Biochemist: Which surface of the target, a lipoyl-binding domain-containing protein from Actinomycetes, does this minibinder cover?

The target: MGTRDRPQTRRYTAAGTEYEVHYRPARSGPPEPVDHPGVRVLSATPELVTLEVECVRRMFHVKRNSNTRELHVDSAYAEGTHTTLTPVPRFADPQDRTEPGSLLAPMPGTVVRVAEGLAPGSAVTAGQPLLWLEAMKMEHRILAPASGTLTALHAATGQQVEFGALLAVVQEEA

The starting binder: SDSALLEFIIINTIIMIAETRSPRLREFGSLFVEGAANMLETGEFSEEDEREALRNFEIFRRLVNQ

Predicted structure:
């Protein structure tokens, strides 16, 4: 919880013009854009954002390209309006250099199940669910990244794990 | 329960996902948004659920901004 959060700034380009987005997190109520007091966030999902702009409700369909990081925004209130937001690059975090075949926790959570009979030495198939994490009231499957042999299993039912915790290792077939 | 807080967290996480170059951080952000959006859609979430969401948001934000 940020009780004295400072304004945050993000940068995007659209149609060759760079835009800065300024906002301040709020303890309650919707986030408030800085310098745009007539704008409120009414609702947001990964695919649909509804704003109130000067007391007018406007809906935007959002699609993210995970490879290019572009955001494709289509407005429902103006025919043919499509905007591609391209984030202005920042320094990336250091890349995790774990060995291939490592299964890392994708977010903090609790291991709620390990596949029955799974143990070091087990044969596994690419895409096979090996264990399940609970986070944010949802279960998340942790899949074998390749076919091969499970060489290590560090996760146990009931264990709380942090982002990036090593859960298991699959050695790809020789 | 404050659905407006979840909406703020969701939209800011989407922006941060778009800004990070780390595939692992993108996955974290995406899973977080999926869970938060589900809670918002159902409307059934407790103060503990909100605290978990805030905790994960803060963790994600700090990792993206390192």
């Amino acid at each position: 919880m940020g009780t004295r959060d400072r304004p945050q700034t993000r940068r995007y380009t659209a149609a060759g013009t760079e835009y800065e987005v300024h906002y301040r997190p709020a303890r309650s109520g919707p986030p408030e854009p800085v310098d745009h007091p007539g704008v409120r966030v009414l609702s947001a999902t990964p695919e649909l954002v509804t704003l109130e702009v000067e007391c007018v409700r406007r809906m935007f369909h959002v699609k993210r390209n995970s490879n290019t990081r572009e955001l494709h925004v289509d407005s429902a209130y103006a025919e043919g309006t499509h905007t591609t937001l391209t984030p202005v690059p920042r320094f990336a975090d250091p890349q995790d250099r774990t060995e291939p075949g490592s299964l890392l926790a994708p977010m903090p959570g609790t291991v709620v199940r390990v596949a029955e009979g799974l143990a070091p030495g087990s044969a596994v198939t690419a895409g096979q669910p090996l264990l399940w994490l609970e986070a944010m009231k949802m279960e998340h499957r942790i899949l074998a990244p390749a076919s091969g042999t499970l060489t290590a299993l560090h996760a146990a039912t009931g264990q709380q794990v942090e982002f990036g915790a090593l859960l298991a290792v699959v050695q790809e077939e020789a | 329960s404050d659905s407006a807080l979840l909406e703020f967290i969701i939209i800011n996480t989407i922006i941060m996902i778009a800004e990070t170059r780390s595939p692992r951080l993108r996955e974290f952000g995406s899973l977080f948004v999926e869970g938060a959006a589900n809670m918002l859609e159902t409307g059934e979430f407790s103060e503990e659920d909100e605290r978990e969401a805030l905790r994960n948001f803060e963790i994600f934000r700090r990792l993206v901004n390192q």

Structural biologist: A largely nonpolar patch including the target's Pro106, Met107, Pro108, Met136 and Phe163, with Lys137 alongside. The binder's second and third helices lie across it. All structures and binding outcomes here are computed predictions, not measurements.

Biochemist: Take the best binder so far as the baseline. What about isoleucine in place of Phe28 and tyrosine in place of Ile59? Phe28, in helix 2, rests on the target's Met107, Pro108 and Phe163; Ile59, in helix 3, grazes Pro108.

Structural biologist: The pair is expected to hurt binding greatly. No reliable complex emerges, and this design cannot separate the two replacements.

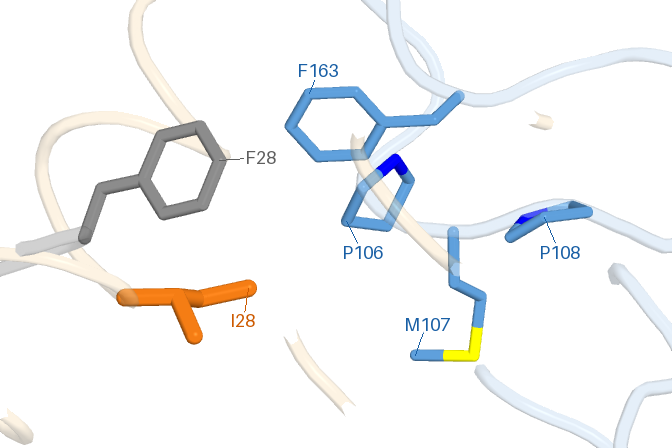
Isoleucine (orange) in place of Phe28 (gray), with target Pro106, Met107, Pro108 and Phe163 (blue). These views use one predicted model apiece and draw its polar contacts as dashes; some don't hold up in repeat predictions, and the text doesn't count them.

Biochemist: And lysine in place of Leu63, which meets target Phe163 from helix 3?

Structural biologist: Predicted binding hardly changes. The binder shifts, but lysine still touches Phe163, perhaps because its hydrocarbon stem can stand in for leucine.

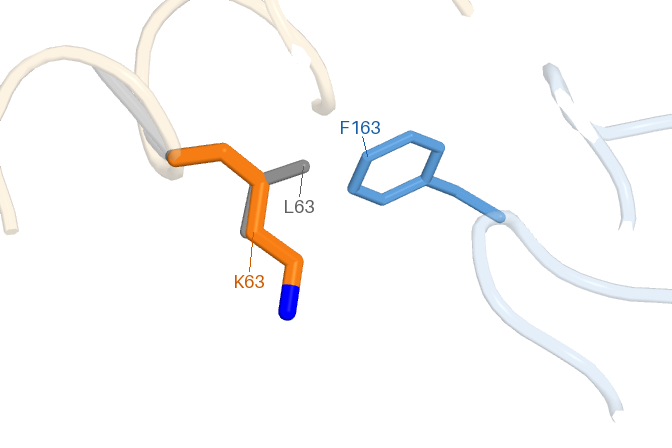
Lysine in place of Leu63, with target Phe163.

Biochemist: Tyrosine in place of Ala37, a helix 2 residue without lasting target contact?

Structural biologist: The predicted effect is neutral. The binder moves, yet tyrosine finds no steady partner either.

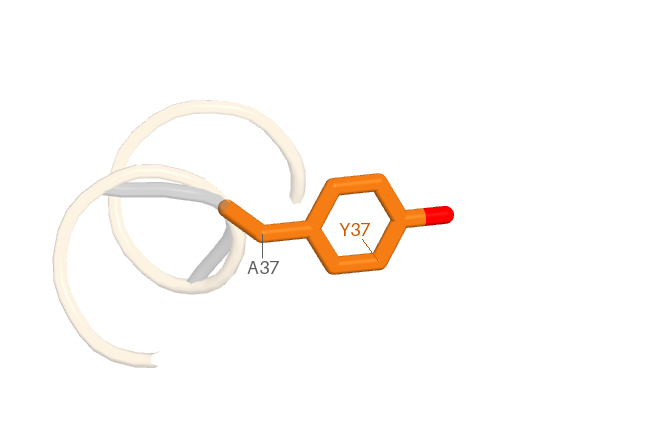
Tyrosine in place of Ala37.

Biochemist: What about leucine in place of Ala53, in helix 3 against target Met136?

Structural biologist: Binding is expected to stay much the same. Leucine keeps that contact, while the binder shifts and its Glu44 loses a backbone hydrogen bond to target Lys137, suggesting that bond is dispensable.

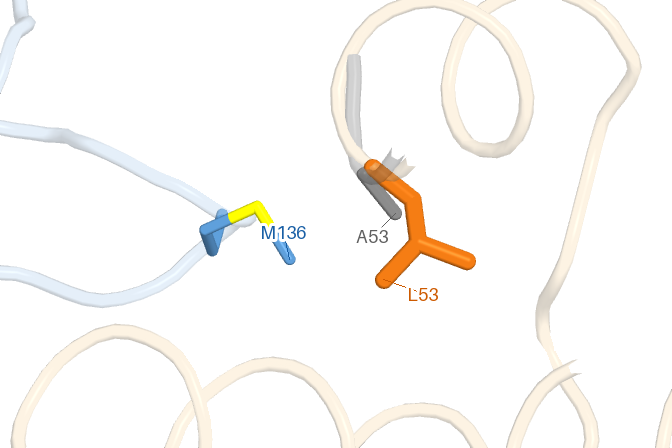
Leucine in place of Ala53, with target Met136.

Biochemist: Phenylalanine in place of Met16, plus glutamate in place of Leu25? Met16, in helix 1, has no regular target partner; Leu25, in helix 2, touches target Phe163.

Structural biologist: Together they are predicted to impair binding. In a shifted pose, Phe16 reaches target Tyr23, but Glu25 leaves Phe163. Losing that nonpolar contact may outweigh the gain.

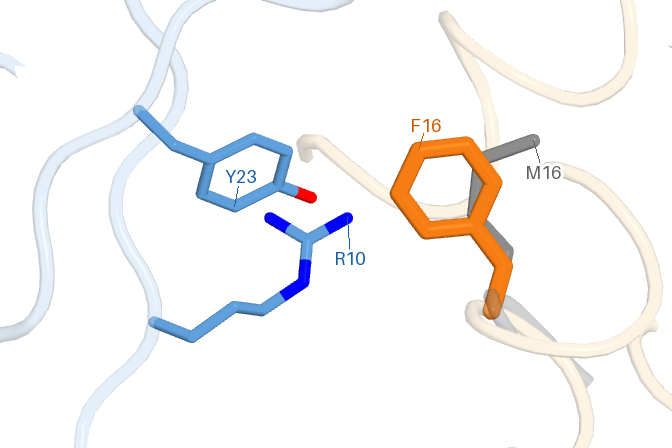
Phenylalanine in place of Met16, with target Arg10 and Tyr23.

Biochemist: Tyrosine in place of Ile15, with phenylalanine in place of Arg24? Ile15, in helix 1, is off the interface; Arg24, in helix 2, lies against target Leu104 and Phe163.

Structural biologist: The predicted effect is negative. The binder shifts and Tyr15 stays unengaged, while Phe24 keeps both partners and adds the target's Pro94, Ala105, Pro106 and Gly164. These broader contacts don't explain the decline.

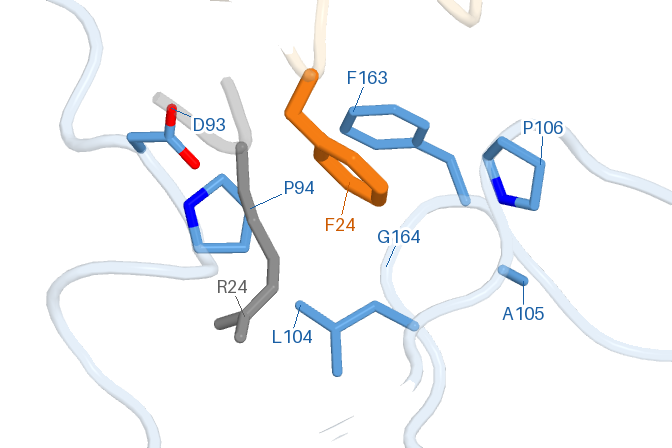
Phenylalanine in place of Arg24, with target residues including Pro94, Leu104 and Phe163.

Biochemist: How about phenylalanine in place of Glu19, off the interface in helix 1, and aspartate in place of Phe28, the ring on target Met107, Pro108 and Phe163?

Structural biologist: That is predicted to impair binding severely, leaving no trustworthy pose. Burying a charge against nonpolar residues is a plausible cause, though the replacements come together.

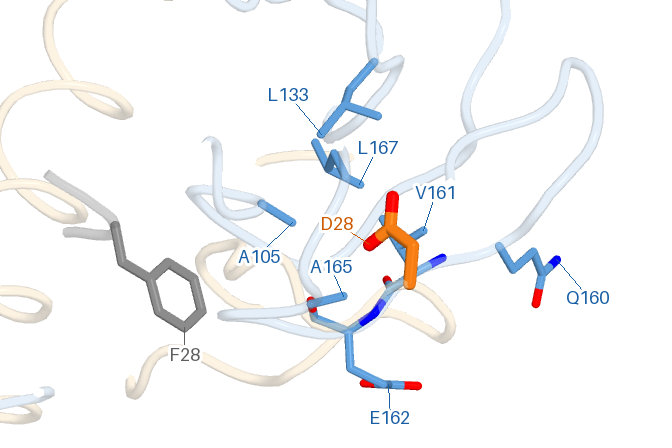
Aspartate in place of Phe28, overlaid on the baseline pose, with target residues including Ala105, Val161 and Glu162.

Biochemist: And leucine alone in place of Phe28, on that same patch?

Structural biologist: It is expected to hurt badly. The binder cannot be placed with confidence, so hydrophobicity seems insufficient: the patch probably needs the ring's flat shape and reach.

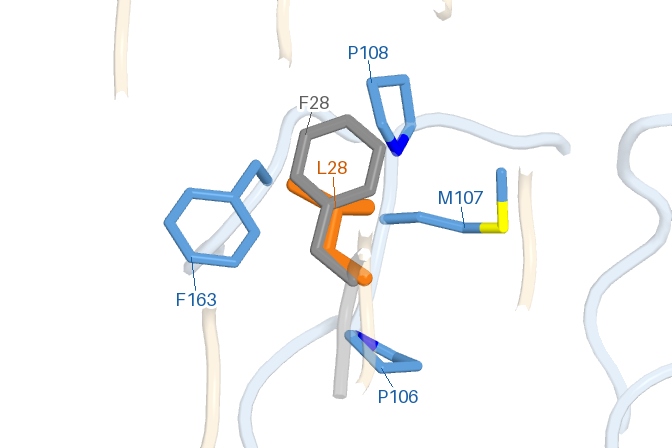
Leucine in place of Phe28, overlaid on the baseline pose, with target Pro106, Met107, Pro108 and Phe163.

Biochemist: Proline in place of Ala4, which sits early in helix 1 without a steady target contact?

Structural biologist: This is predicted to improve binding, and it becomes the baseline. The pose shifts, but Pro4 stays off the target, so contacts offer no explanation. Proline often suits a helix's first turn, which might matter here.

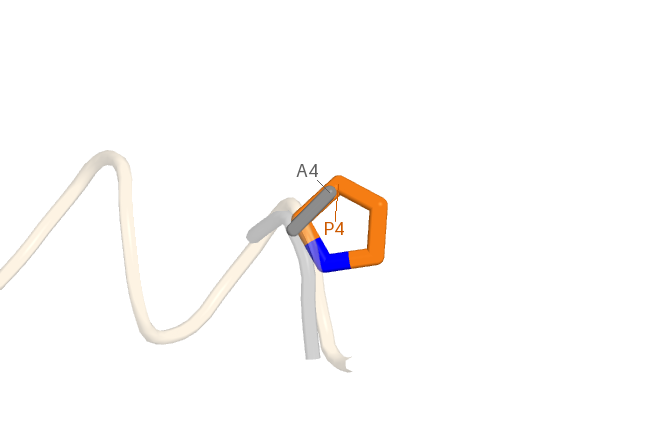
Proline in place of Ala4.

Biochemist: With Pro4 kept, what about phenylalanine in place of Leu31, which touches target Pro106, Met107 and His140 from helix 2?

Structural biologist: The replacement is expected to hurt. Its partners are unchanged, so the larger, stiffer ring may simply fit them less well.

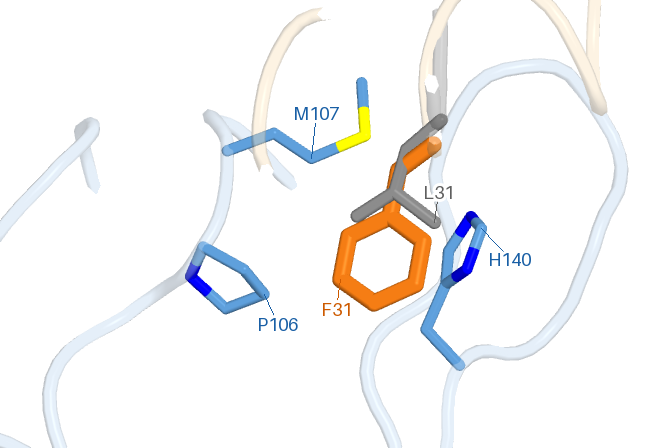
Phenylalanine in place of Leu31, with target Pro106, Met107 and His140.

Biochemist: Glycine in place of Leu25 and lysine in place of Glu52? Leu25 contacts target Phe163; Glu52, in helix 3, leans on target Met136 and hydrogen-bonds to its backbone.

Structural biologist: The predicted effect is strongly negative. Both positions disengage as the binder shifts, although its Asn38 gains target Met138. Glycine has no side chain to pack, and lysine's cannot accept a hydrogen bond, so either could contribute.

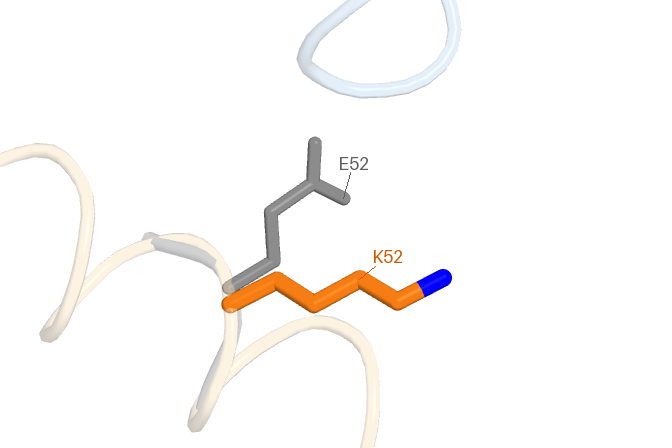
Lysine in place of Glu52.

Biochemist: Leucine in place of Met16, off the interface in helix 1?

Structural biologist: No real change in binding is predicted. Leucine likewise makes no lasting target contact, and the baseline keeps methionine.

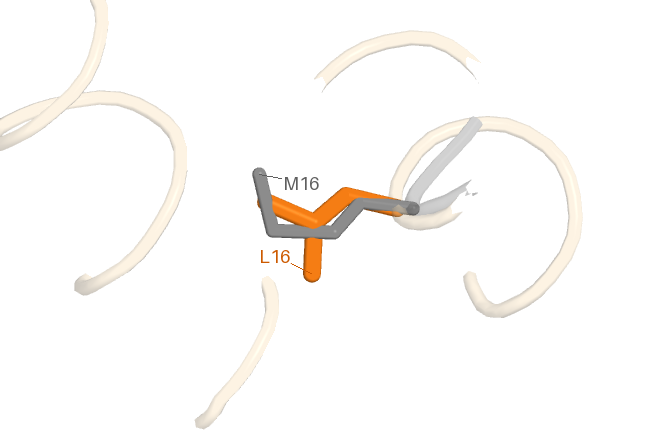
Leucine in place of Met16.

Biochemist: What of isoleucine in place of Phe28, now with serine in place of Asn56? The ring covers target Met107, Pro108 and Phe163; Asn56, in helix 3, brushes target Met107, Pro108 and Met136.

Structural biologist: They are predicted to impair binding sharply, and no dependable complex results. Losing the ring could suffice, judging from leucine there; serine's share is unknown.

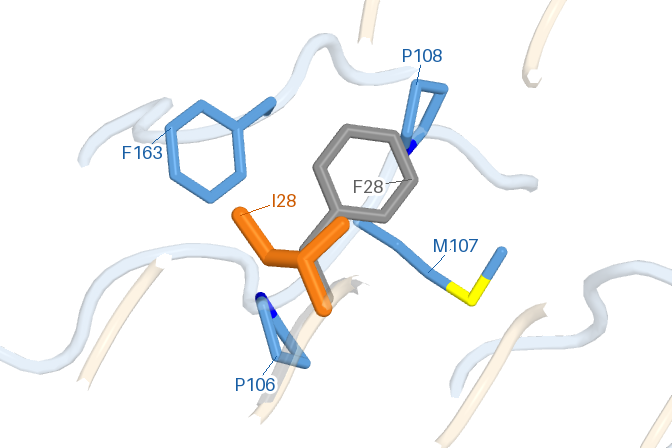
Isoleucine in place of Phe28, overlaid on the baseline pose, with target Pro106, Met107, Pro108 and Phe163.

Biochemist: Serine in place of Phe32, which presses on target Met136 from helix 2?

Structural biologist: That is expected to hurt a great deal. The binder's placement becomes uncertain, probably because small, polar serine cannot supply the nonpolar surface that methionine favors.

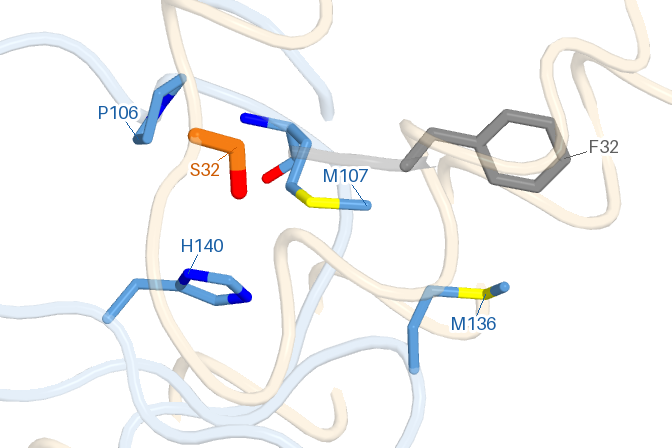
Serine in place of Phe32, overlaid on the baseline pose, with target Pro106, Met107, Met136 and His140.

Biochemist: Asparagine in place of Arg24, plus leucine in place of Glu52? In this baseline, Arg24 touches target Leu104 and Phe163 and hydrogen-bonds to the backbone of target Ala105; Glu52 holds target Met136.

Structural biologist: The predicted effect is negative. The binder shifts, Asn24 retains only Phe163, and Leu52 disengages. Either lost hydrogen bond may matter.

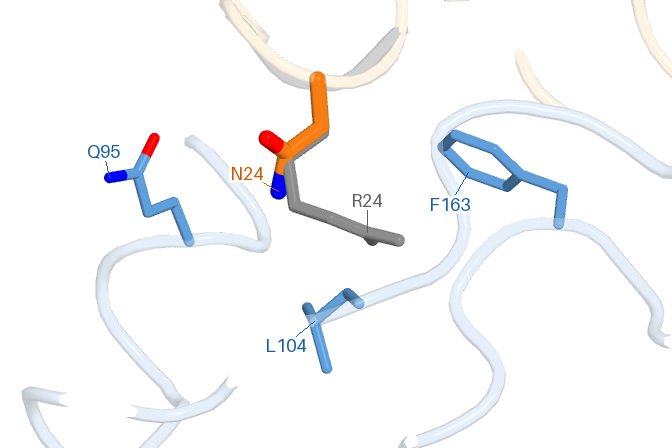
Asparagine in place of Arg24, with target Gln95, Leu104 and Phe163.

Biochemist: Tryptophan in place of Phe28, on target Met107, Pro108 and Phe163, with isoleucine in place of Gly35, which skims target Met136 and Met138 from helix 2?

Structural biologist: This design is predicted to impair binding greatly. Trp28 keeps the ring's partners, and Ile35 meets target Met107, Ala135, Met136, Met138 and His140. The shifted binder's Asn38 gains Met138, but its Leu31, Glu34 and Met39 lose target His140, Met138 and Lys137, respectively. Added bulk at either position may pry neighboring contacts apart.

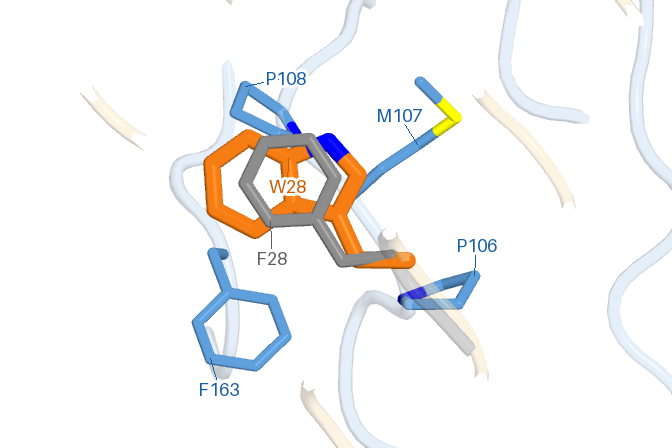
Tryptophan in place of Phe28, with target Pro106, Met107, Pro108 and Phe163.

Biochemist: Aspartate in place of Phe28 and lysine in place of Leu63, where both old residues touch target Phe163?

Structural biologist: A large negative effect is predicted, with no credible pose. Lysine alone is neutral in the starting binder, which points to aspartate as the likelier cause.

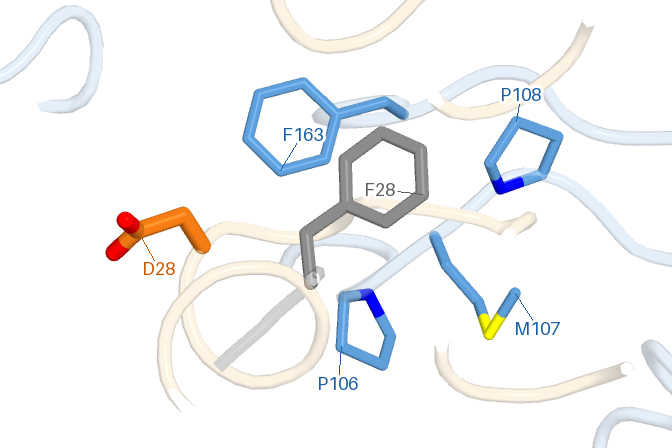
Aspartate in place of Phe28, overlaid on the baseline pose, with target Pro106, Met107, Pro108 and Phe163.

Biochemist: Glutamine alone in place of Arg24, the partner of target Leu104, Ala105 and Phe163?

Structural biologist: It is expected to hurt. The pose shifts and glutamine keeps just Phe163, suggesting that arginine's length or charged, hydrogen-bonding tip is useful.

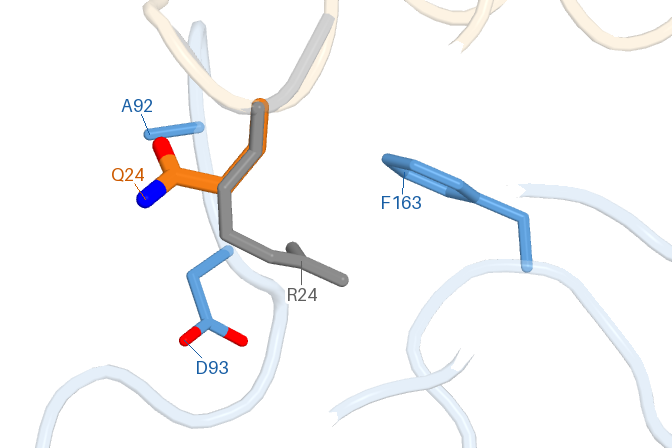
Glutamine in place of Arg24, with target Ala92, Asp93 and Phe163.

Biochemist: Isoleucine in place of Phe32, against target Met136, and tyrosine in place of Phe57, off the interface in helix 3?

Structural biologist: The pair is predicted to improve binding greatly and joins the baseline. The binder adopts a different pose, with Ile32 still on Met136 and Tyr57 lacking steady target contact. A more compact nonpolar residue may let the helices settle better, but neither replacement can be credited alone.

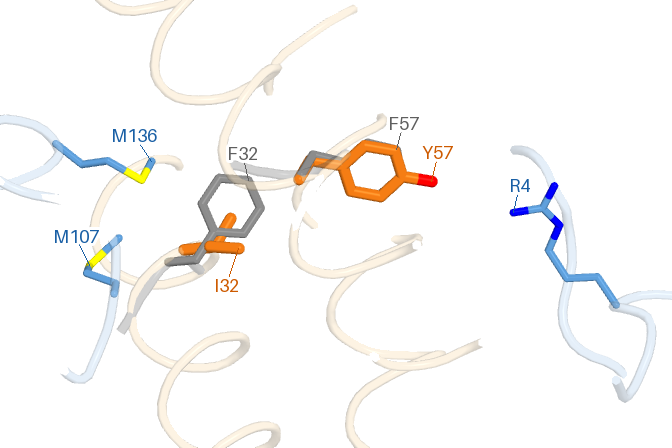
Isoleucine in place of Phe32 and tyrosine in place of Phe57, with target Arg4, Met107 and Met136.

Biochemist: Which design ranks highest overall?

Structural biologist: The one carrying Pro4, Ile32 and Tyr57, predicted to bind far better than the start: SDSPLLEFIIINTIIMIAETRSPRLREFGSLIVEGAANMLETGEFSEEDEREALRNYEIFRRLVNQ

Its interface is modelled confidently. The binder's Ser22 now hydrogen-bonds to target Asp93, and its Asn56 nestles against target Pro108 and Met136.

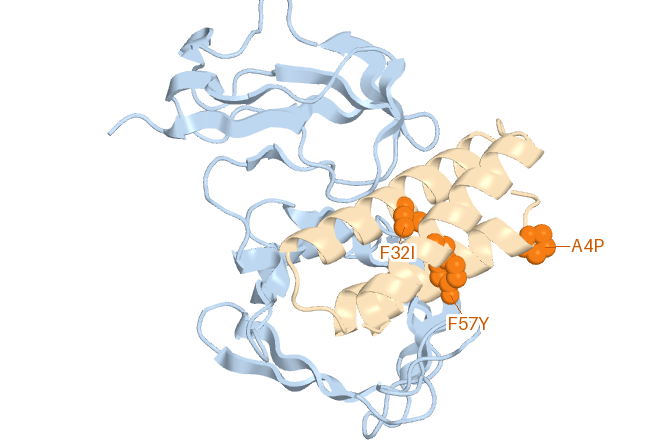
The final complex, with the target pale blue, the binder pale orange and side chains that differ from the start as orange spheres.

Biochemist: So what does this target want from a binder?

Structural biologist: The predictions favor a closely fitted nonpolar face on helix 2. That means phenylalanine at 28 against target Met107, Pro108 and Phe163, leucines at 25 and 31, and a hydrophobic residue at 32 against target Met136, best as isoleucine accompanied by Tyr57. Around that face, they favor keeping the binder's Arg24 beside Phe163 and its Glu52 bonded to Met136's backbone, with Pro4 away from the interface. The binder's Asp49 retains a salt bridge to target Lys137, though no replacement tests it, and position 63 tolerates lysine.

They disfavor aliphatic or charged residues at 28, serine at 32, a shorter polar side chain at 24, and extra bulk at 31 or at 28 and 35 together, even where that bulk creates new contacts.